Scientist: The target is a bacterial single-stranded DNA-binding protein: MGLNRVILTGNLTADPELRYTQTGQARTRFNIAVDRQYRDREGKLQRETTFVPIVVWGPQAESCANYLQKGRMVAVDGRLRIDTFETQEGERRKVVEVVAQRVEFLGPRPEGVEAEEEPIERPGPEPEPEPEEEIPF

The starting nanobody, numbered sequentially along its chain, is: QWQLVESGGGLVQAGGSLRLSCTASGFSRPINLMGWYRQTAGNEREWVAIIGSEGTTDYADSVKGRFTISRDNAKNTVYLQMNSLKPEDTAVYYCAAKLDGEKPGDLYWGQGTPVTVSS

The predicted pose of the binder on its target:
């Protein structure tokens, strides 16, 4: 028995996608951009962005779909899942996912602003492939 | 007696679209990963796309933005929507599956469905 825990904060790169299984269980998927800052060899501040796919099940999935949108910041507490194809020639392809146990909605946009929240001009440098899932469950 | 049955291949003009399907049956364990590879004569199979049971996808650079993989877990079926097809997409397309709990190299392959894109 081991520990498998992933804790991330980041901003959604697109609106979440909600689907229901045949039995009515909700599933929501979204990607988050996770930024880090570091100083390079010359002391200059640099930025790095990692995109992480998040899967949420059950009542939280519905909450995510209803209240989150592109640019919103979240904290994700979940588990990492990795699986791999390997061909006879040794070519490997991995699928990496974080299955959320808990998603916290962070940083409501400016307090006291009743107008529609402005989308944050976040660096979303790579358009996500638009998976047109046929209904995964 | 497991099966992976591909369909949807054929002849199409450049710029056109095709949708491939692959239906799995007879497997004794859940299928975790499904994907598509393609092969031209005299070459090794080239990875095209992969999808996990939770819906996460990845694509080869040569098809990104043009092809979309999806799956229906209730039907054990994976799809490949191929848009903006180019002559270099001409190949035999193979469905692949990896069962939950098996080694990365324990892949199951379909028989392949040919796709020809004419210029």
């Amino acid at each position: 028995m081991g520990l498998n825990r992933v804790i991330l904060t980041g901003n959604l790169t697109a609106d979440p996608e909600l689907r229901y299984t045949q039995t009515g269980q909700a599933r929501t998927r979204f990607n988050i951009a996770v930024d880090r800052q570091y100083r390079d060899r010359e002391g200059k501040l640099q930025r790095e962005t990692t995109f992480v796919p998040i899967v949420v099940w059950g009542p939280q999935a519905e909450s995510c779909a209803n209240y989150l949108q592109k640019g919103r910041m979240v904290a994700v507490d979940g588990r990492l899942r990795i699986d791999t194809f390997e061909t006879q020639e040794g070519e490997r392809r991995k699928v990496v996912e974080v299955v959320a146990q808990r998603v916290e909605f962070l940083g409501p946009r400016p307090e006291g602003v009743e107008a529609e929240e402005e989308p944050i001009e976040r660096p979303g440098p790579e358009p996500e492939p638009e998976p047109e899932e046929e209904i995964p469950f | 007696q497991w099966q992976l049955v591909e369909s949807g291949g054929g002849l199409v003009q450049a710029g056109g679209s095709l949708r491939l399907s692959c239906t799995a049956s007879g497997f004794s364990r859940p299928i975790n990963l499904m994907g598509w590879y393609r092969q031209t004569a005299g070459n090794e199979r080239e990875w095209v796309a992969i999808i996990g049971s939770e819906g996460t996808t990845d694509y080869a650079d040569s098809v990104k933005g043009r092809f979309t993989i999806s799956r229906d877990n209730a039907k054990n079926t994976v799809y490949l929507q191929m848009n903006s097809l180019k002559p270099e997409d001409t190949a035999v397309y193979y469905c692949a599956a990896k069962l939950d709990g098996e080694k990365p190299g324990d892949l199951y392959w379909g028989q392949g469905t040919p796709v020809t894109v004419s210029s």

Colleague: All structures and binding effects here are computed predictions, not laboratory measurements.

Scientist: Is the binder swap T56I good or bad for binding?

Colleague: Bad, by a large predicted margin. In CDR2, T56 hydrogen-bonds to target R29 and E97 and rests against P53 and V95. Isoleucine keeps the branched shape but has no hydroxyl, which probably matters between those charged partners. The mutant has no reliable pose, so its new contacts are unknown, and the starting design stays the reference.

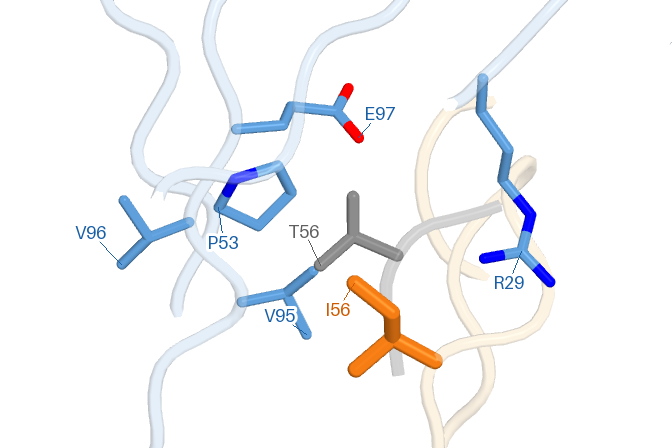
T56I near target R29, P53, V95 and E97, with the old side chain gray, the new one orange and target residues blue. Here and below, any dashes link polar atoms that lie close in one sampled model; the description keeps to bonds found in a majority of the models.

Scientist: Would the N32R mutant bind less well than the reference?

Colleague: Yes, it is predicted to bind far less well. N32, in CDR1, hydrogen-bonds to target R81 and D83. A small neutral amide can serve both, whereas arginine may be too long and would bring positive charge near R81. That is an inference, since the mutant cannot be placed with confidence.

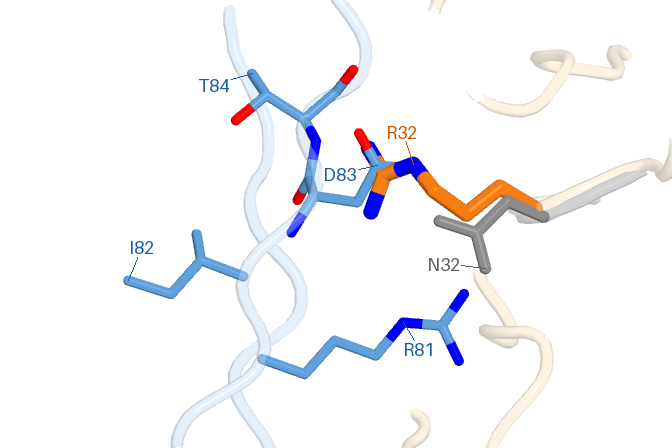
N32R laid onto the earlier design's pose, near target R81 and D83.

Scientist: Can you tell me if E54L makes this a weaker binder?

Colleague: Not weaker; stronger, in fact, in the prediction. In CDR2, E54 forms a salt bridge with target R81, hydrogen-bonds to W57 and lies against V55 and E97. Leucine gives up those polar bonds but touches target V55, R81 and E97, and its backbone hydrogen-bonds to R29. The pose shifts, costing binder T56 its packing and backbone bond with target E97. Removing a negative charge beside E97 may outweigh these losses. E54L becomes the reference.

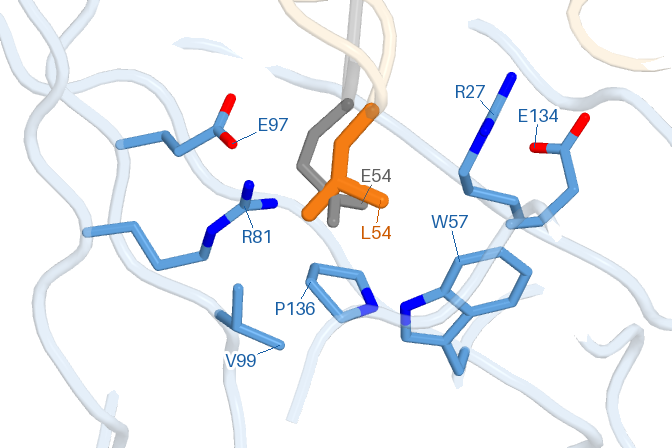
E54L among target R27, W57, R81, E97 and V99.

Scientist: Is L107M something I'd regret ordering, binding-wise?

Colleague: Probably; predicted binding gets much worse. L107, in CDR3, lies along target F85, E86 and T87, and with methionine no dependable pose emerges. Both side chains are hydrophobic, so leucine's branched, less flexible shape may be what suits this stretch of strand.

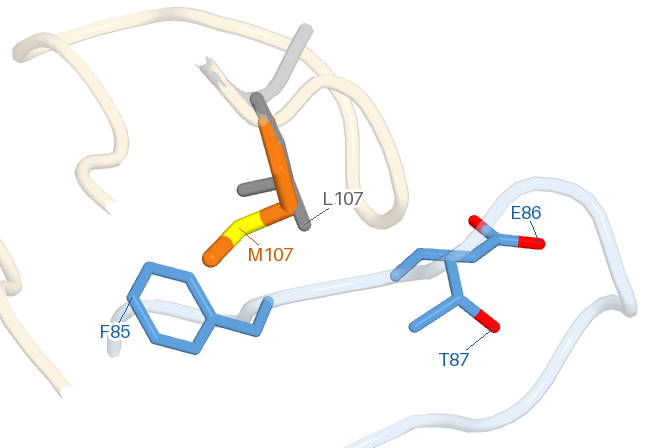
L107M overlaid on the earlier design's pose, beside target F85, E86 and T87.

Scientist: Does T56Y make this a weaker binder of the target?

Colleague: Yes, far weaker, as modelled. In the current reference, binder T56 touches target P53 and V95 and hydrogen-bonds to E97. Tyrosine also has a hydroxyl, but at the end of a large ring, probably too far out to make the same bond. The mutant's placement is too uncertain to confirm this.

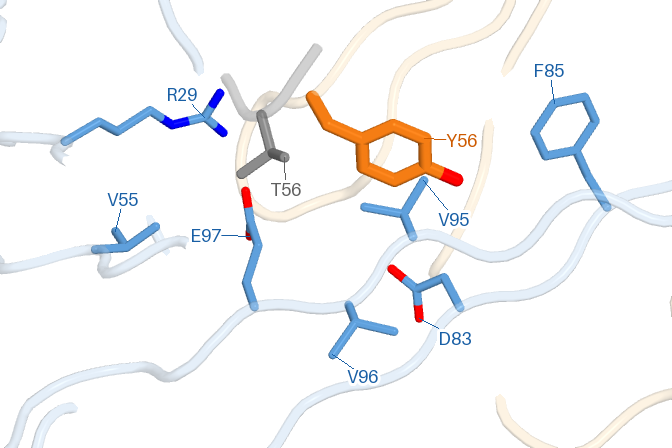
T56Y with target R29, V55, F85, V95 and E97.

Scientist: Good or bad for binding: G55W?

Colleague: Very bad, the prediction says. The backbone of G55, in CDR2, hydrogen-bonds to target R29, and the mutant has no trustworthy pose. Glycine allows turns that other residues strain to make, so tryptophan may distort the loop, or simply find no room.

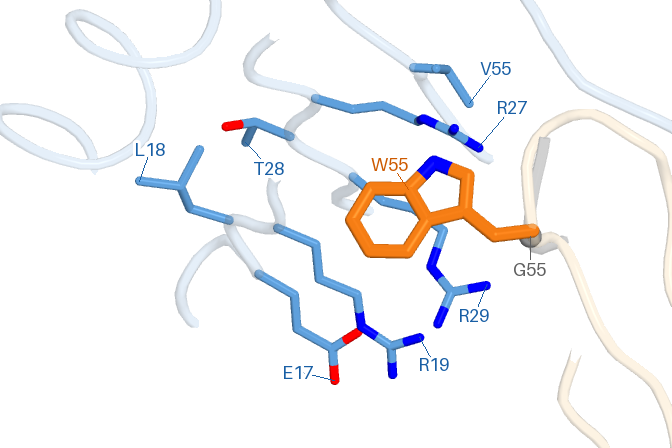
G55W near target R19, R27, R29 and V55.

Scientist: Would the L33H mutant bind less well than the reference?

Colleague: Yes, it is expected to bind much less well. L33, in CDR1, sits against target D83, T84, F85 and V95. Histidine would put a polar ring beside the hydrophobic F85 and V95, a plausible mismatch, though the mutant's contacts cannot be reliably assigned.

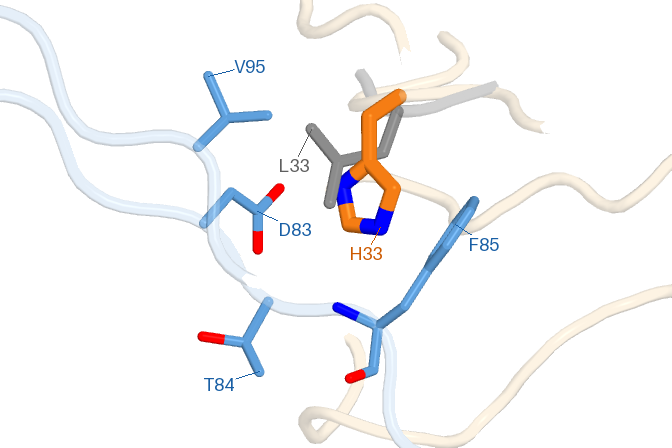
L33H placed on the earlier design's pose, with target D83, T84, F85 and V95.

Scientist: I wonder whether A96F makes the binder weaker.

Colleague: Yes, a far weaker binder, computationally. A96, at the start of CDR3, touches target F85 with its small side chain. A rigid aromatic ring may crowd that meeting point, but there is no convincing pose of the mutant to show a clash.

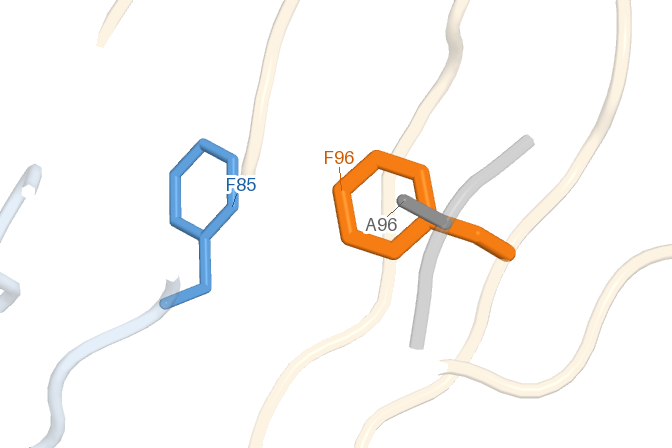
A96F beside target F85.

Scientist: Would I regret ordering I50F?

Colleague: Probably; computed binding falls sharply. I50, in CDR2, nestles against target F85 and V95, while the mutant's position on the target is unresolved. Phenylalanine is hydrophobic too, so the likelier difficulty is its broader, flatter shape.

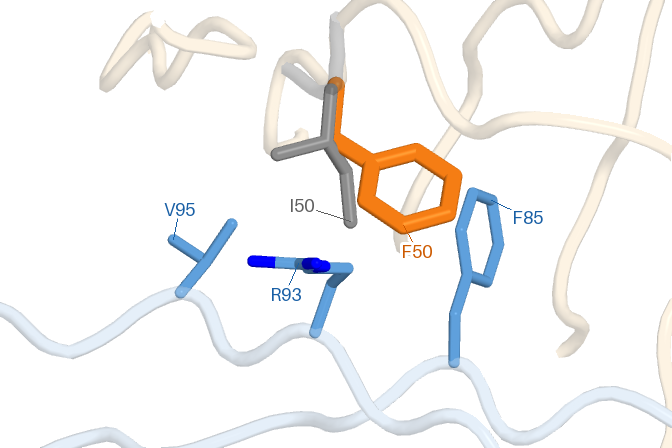
I50F superimposed on the earlier design's pose, near target F85, R93 and V95.

Scientist: Does K98R make this a weaker binder?

Colleague: Yes, much weaker in the prediction. K98, in CDR3, forms a salt bridge with target D83 and runs alongside T84 and F85. Arginine keeps the charge, yet gives no reliable pose. Its wide tip may not fit where the slimmer lysine does, which suggests that charge alone is not enough.

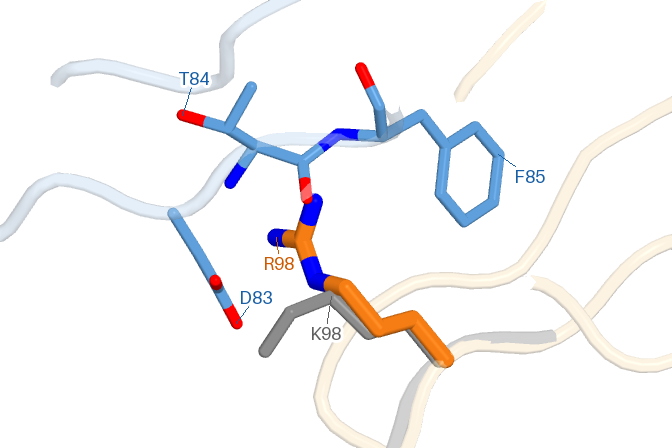
K98R laid onto the earlier design's pose, beside target D83, T84 and F85.

Scientist: Is G35I good or bad for binding?

Colleague: Bad, with a large predicted loss. G35, in CDR1, only grazes target F85. Isoleucine might seem able to extend that contact, but the mutant cannot be placed with any certainty. The space may already be filled by neighbouring side chains.

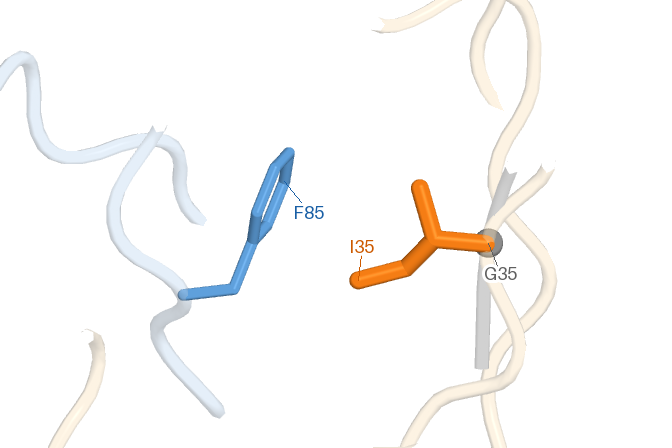
G35I next to target F85.

Scientist: Would the A96M mutant bind less well than the reference?

Colleague: No, it is predicted to bind better. Binder A96 touches target F85, whereas M96 makes no consistent target contact, and the gains appear in the binder's framework. There W47 now meets target F85 and forms a backbone-to-backbone hydrogen bond with T87, and binder Y37 bonds to the backbone of target E86. In exchange, binder N32, L33 and Y37 lose packing against target D83, T84 and F85, respectively. Flexible methionine may settle where the rigid ring of A96F cannot, helping its neighbours indirectly. A96M joins E54L in the reference.

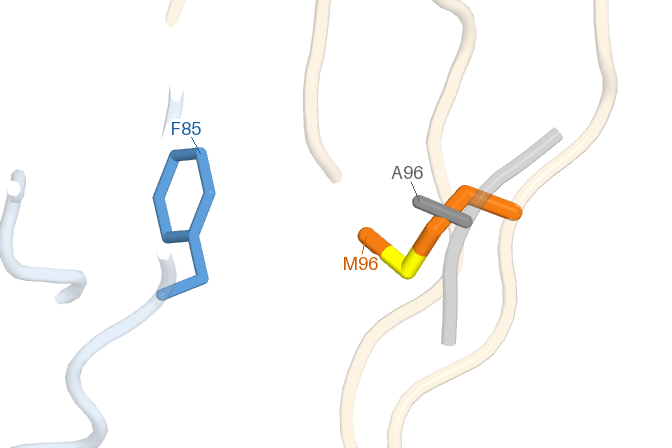
A96M beside target F85.

Scientist: Might you tell me whether G52S weakens the binder?

Colleague: It strengthens it, according to the prediction. G52, in CDR2, has no lasting contact with the target, while serine hydrogen-bonds to target E97. A small hydroxyl seems to suit that carboxylate without needing much room. The mutant comes out ahead even though binder D100 now sits near target D83, another negative charge. G52S is carried forward with E54L/A96M.

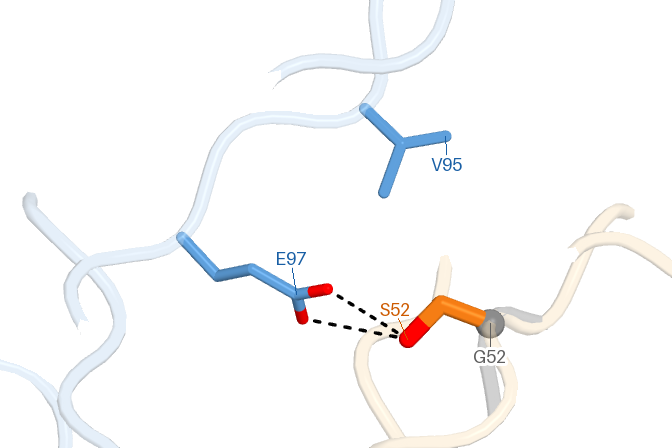
G52S with target V95 and E97.

Scientist: On this reference, is I50F something I'd regret ordering?

Colleague: Probably; modelled binding gets worse, though the drop is smaller than before. Binder F50 touches target F85 and V95 just as isoleucine does, but the pose shifts. Binder Y37 loses its bond to the backbone of target E86, and binder W47 loses its contact with F85 and its backbone bond to T87. New contacts from binder E44, T56 and M96 to target E89, E97 and F85, respectively, apparently do not compensate. The ring seems to undo the framework gains that come with A96M, so I50 stays.

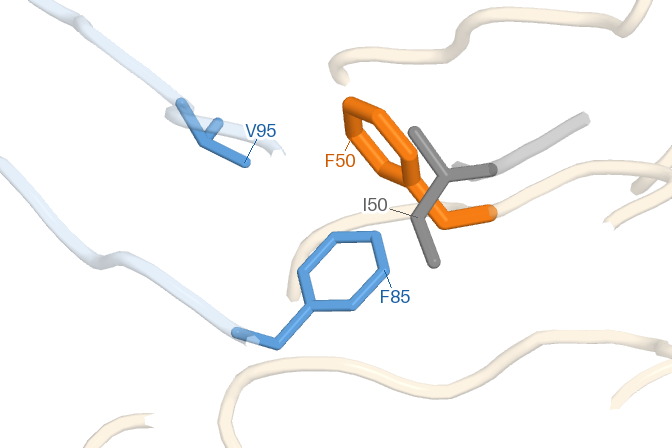
I50F with target F85 and V95.

Scientist: Does T56Q make this a weaker binder?

Colleague: Yes, far weaker, by prediction. Binder T56 here hydrogen-bonds to target R29 and E97 and touches P53 and V95. Glutamine keeps the R29 bond and that packing, but only leans against E97 without bonding to it. Together with T56I and T56Y, this suggests that the site needs a hydroxyl on a short side chain.

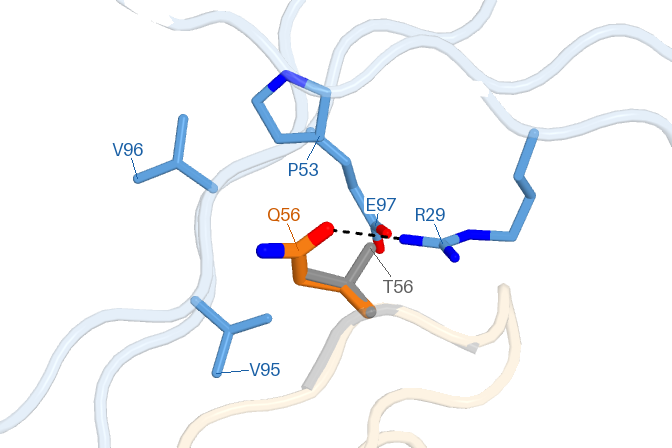
T56Q among target R29, P53, V95 and E97.

Scientist: Good or bad for binding: S53Y?

Colleague: Neither; predicted binding is about the same. S53, in CDR2, hydrogen-bonds to target R81. Tyrosine instead reaches the target's tail, bonding to the side chain and backbone of E134 and touching I135. Binder P30 and D100 gain contacts with target P136 and F137, respectively, while binder L54 loses its contact with R81. The gains and losses appear to cancel, and the reference keeps serine.

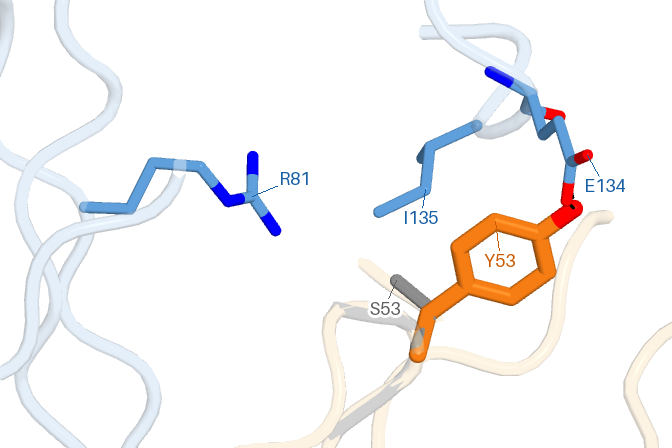
S53Y with target R81, E134 and I135.

Scientist: Which design comes out best overall?

Colleague: E54L/A96M/G52S, which is predicted to bind far better than the start and has a confidently modelled interface: QWQLVESGGGLVQAGGSLRLSCTASGFSRPINLMGWYRQTAGNEREWVAIISSLGTTDYADSVKGRFTISRDNAKNTVYLQMNSLKPEDTAVYYCMAKLDGEKPGDLYWGQGTPVTVSS

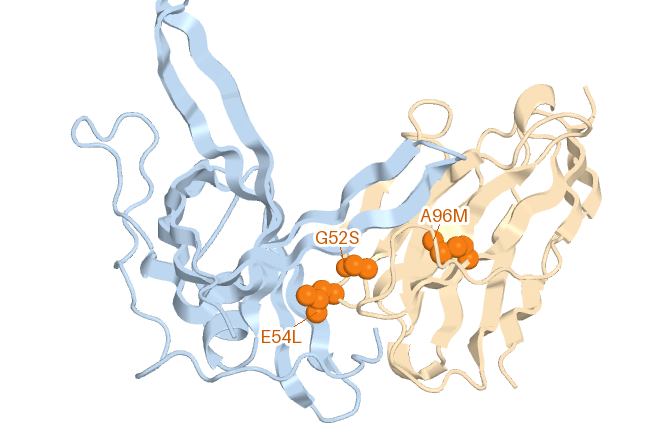
The whole final complex, with the target pale blue, the binder pale orange and the side chains changed by E54L/A96M/G52S as orange spheres.

Scientist: So what does this target want from a binder?

Colleague: The predictions favor a closely fitted hydrophobic cover over target F85 and V95, supplied by binder L33 and I50, with W47 also against F85. Beside it, binder Y37, W47 and P104 hydrogen-bond to the target's backbone at E86 and T87. Flexible methionine at binder position 96 seems to support that arrangement.

Around target R29, R81 and E97, they favor compact, uncharged binder residues: hydroxyls at S52 and T56 for E97, leucine over glutamate at 54, and glycine at 55. Binder N32 bridges target R81 and D83, and binder K98 supplies the salt bridge to D83. Position 53 accepts either serine or tyrosine.

They disfavor rings at binder positions 33, 50, 55, 56 and 96, isoleucine at 35, and arginine at 32. Even mild-looking swaps such as L107M, K98R and T56Q carry large predicted losses, so matching a side chain's shape appears to matter as much as matching its chemistry.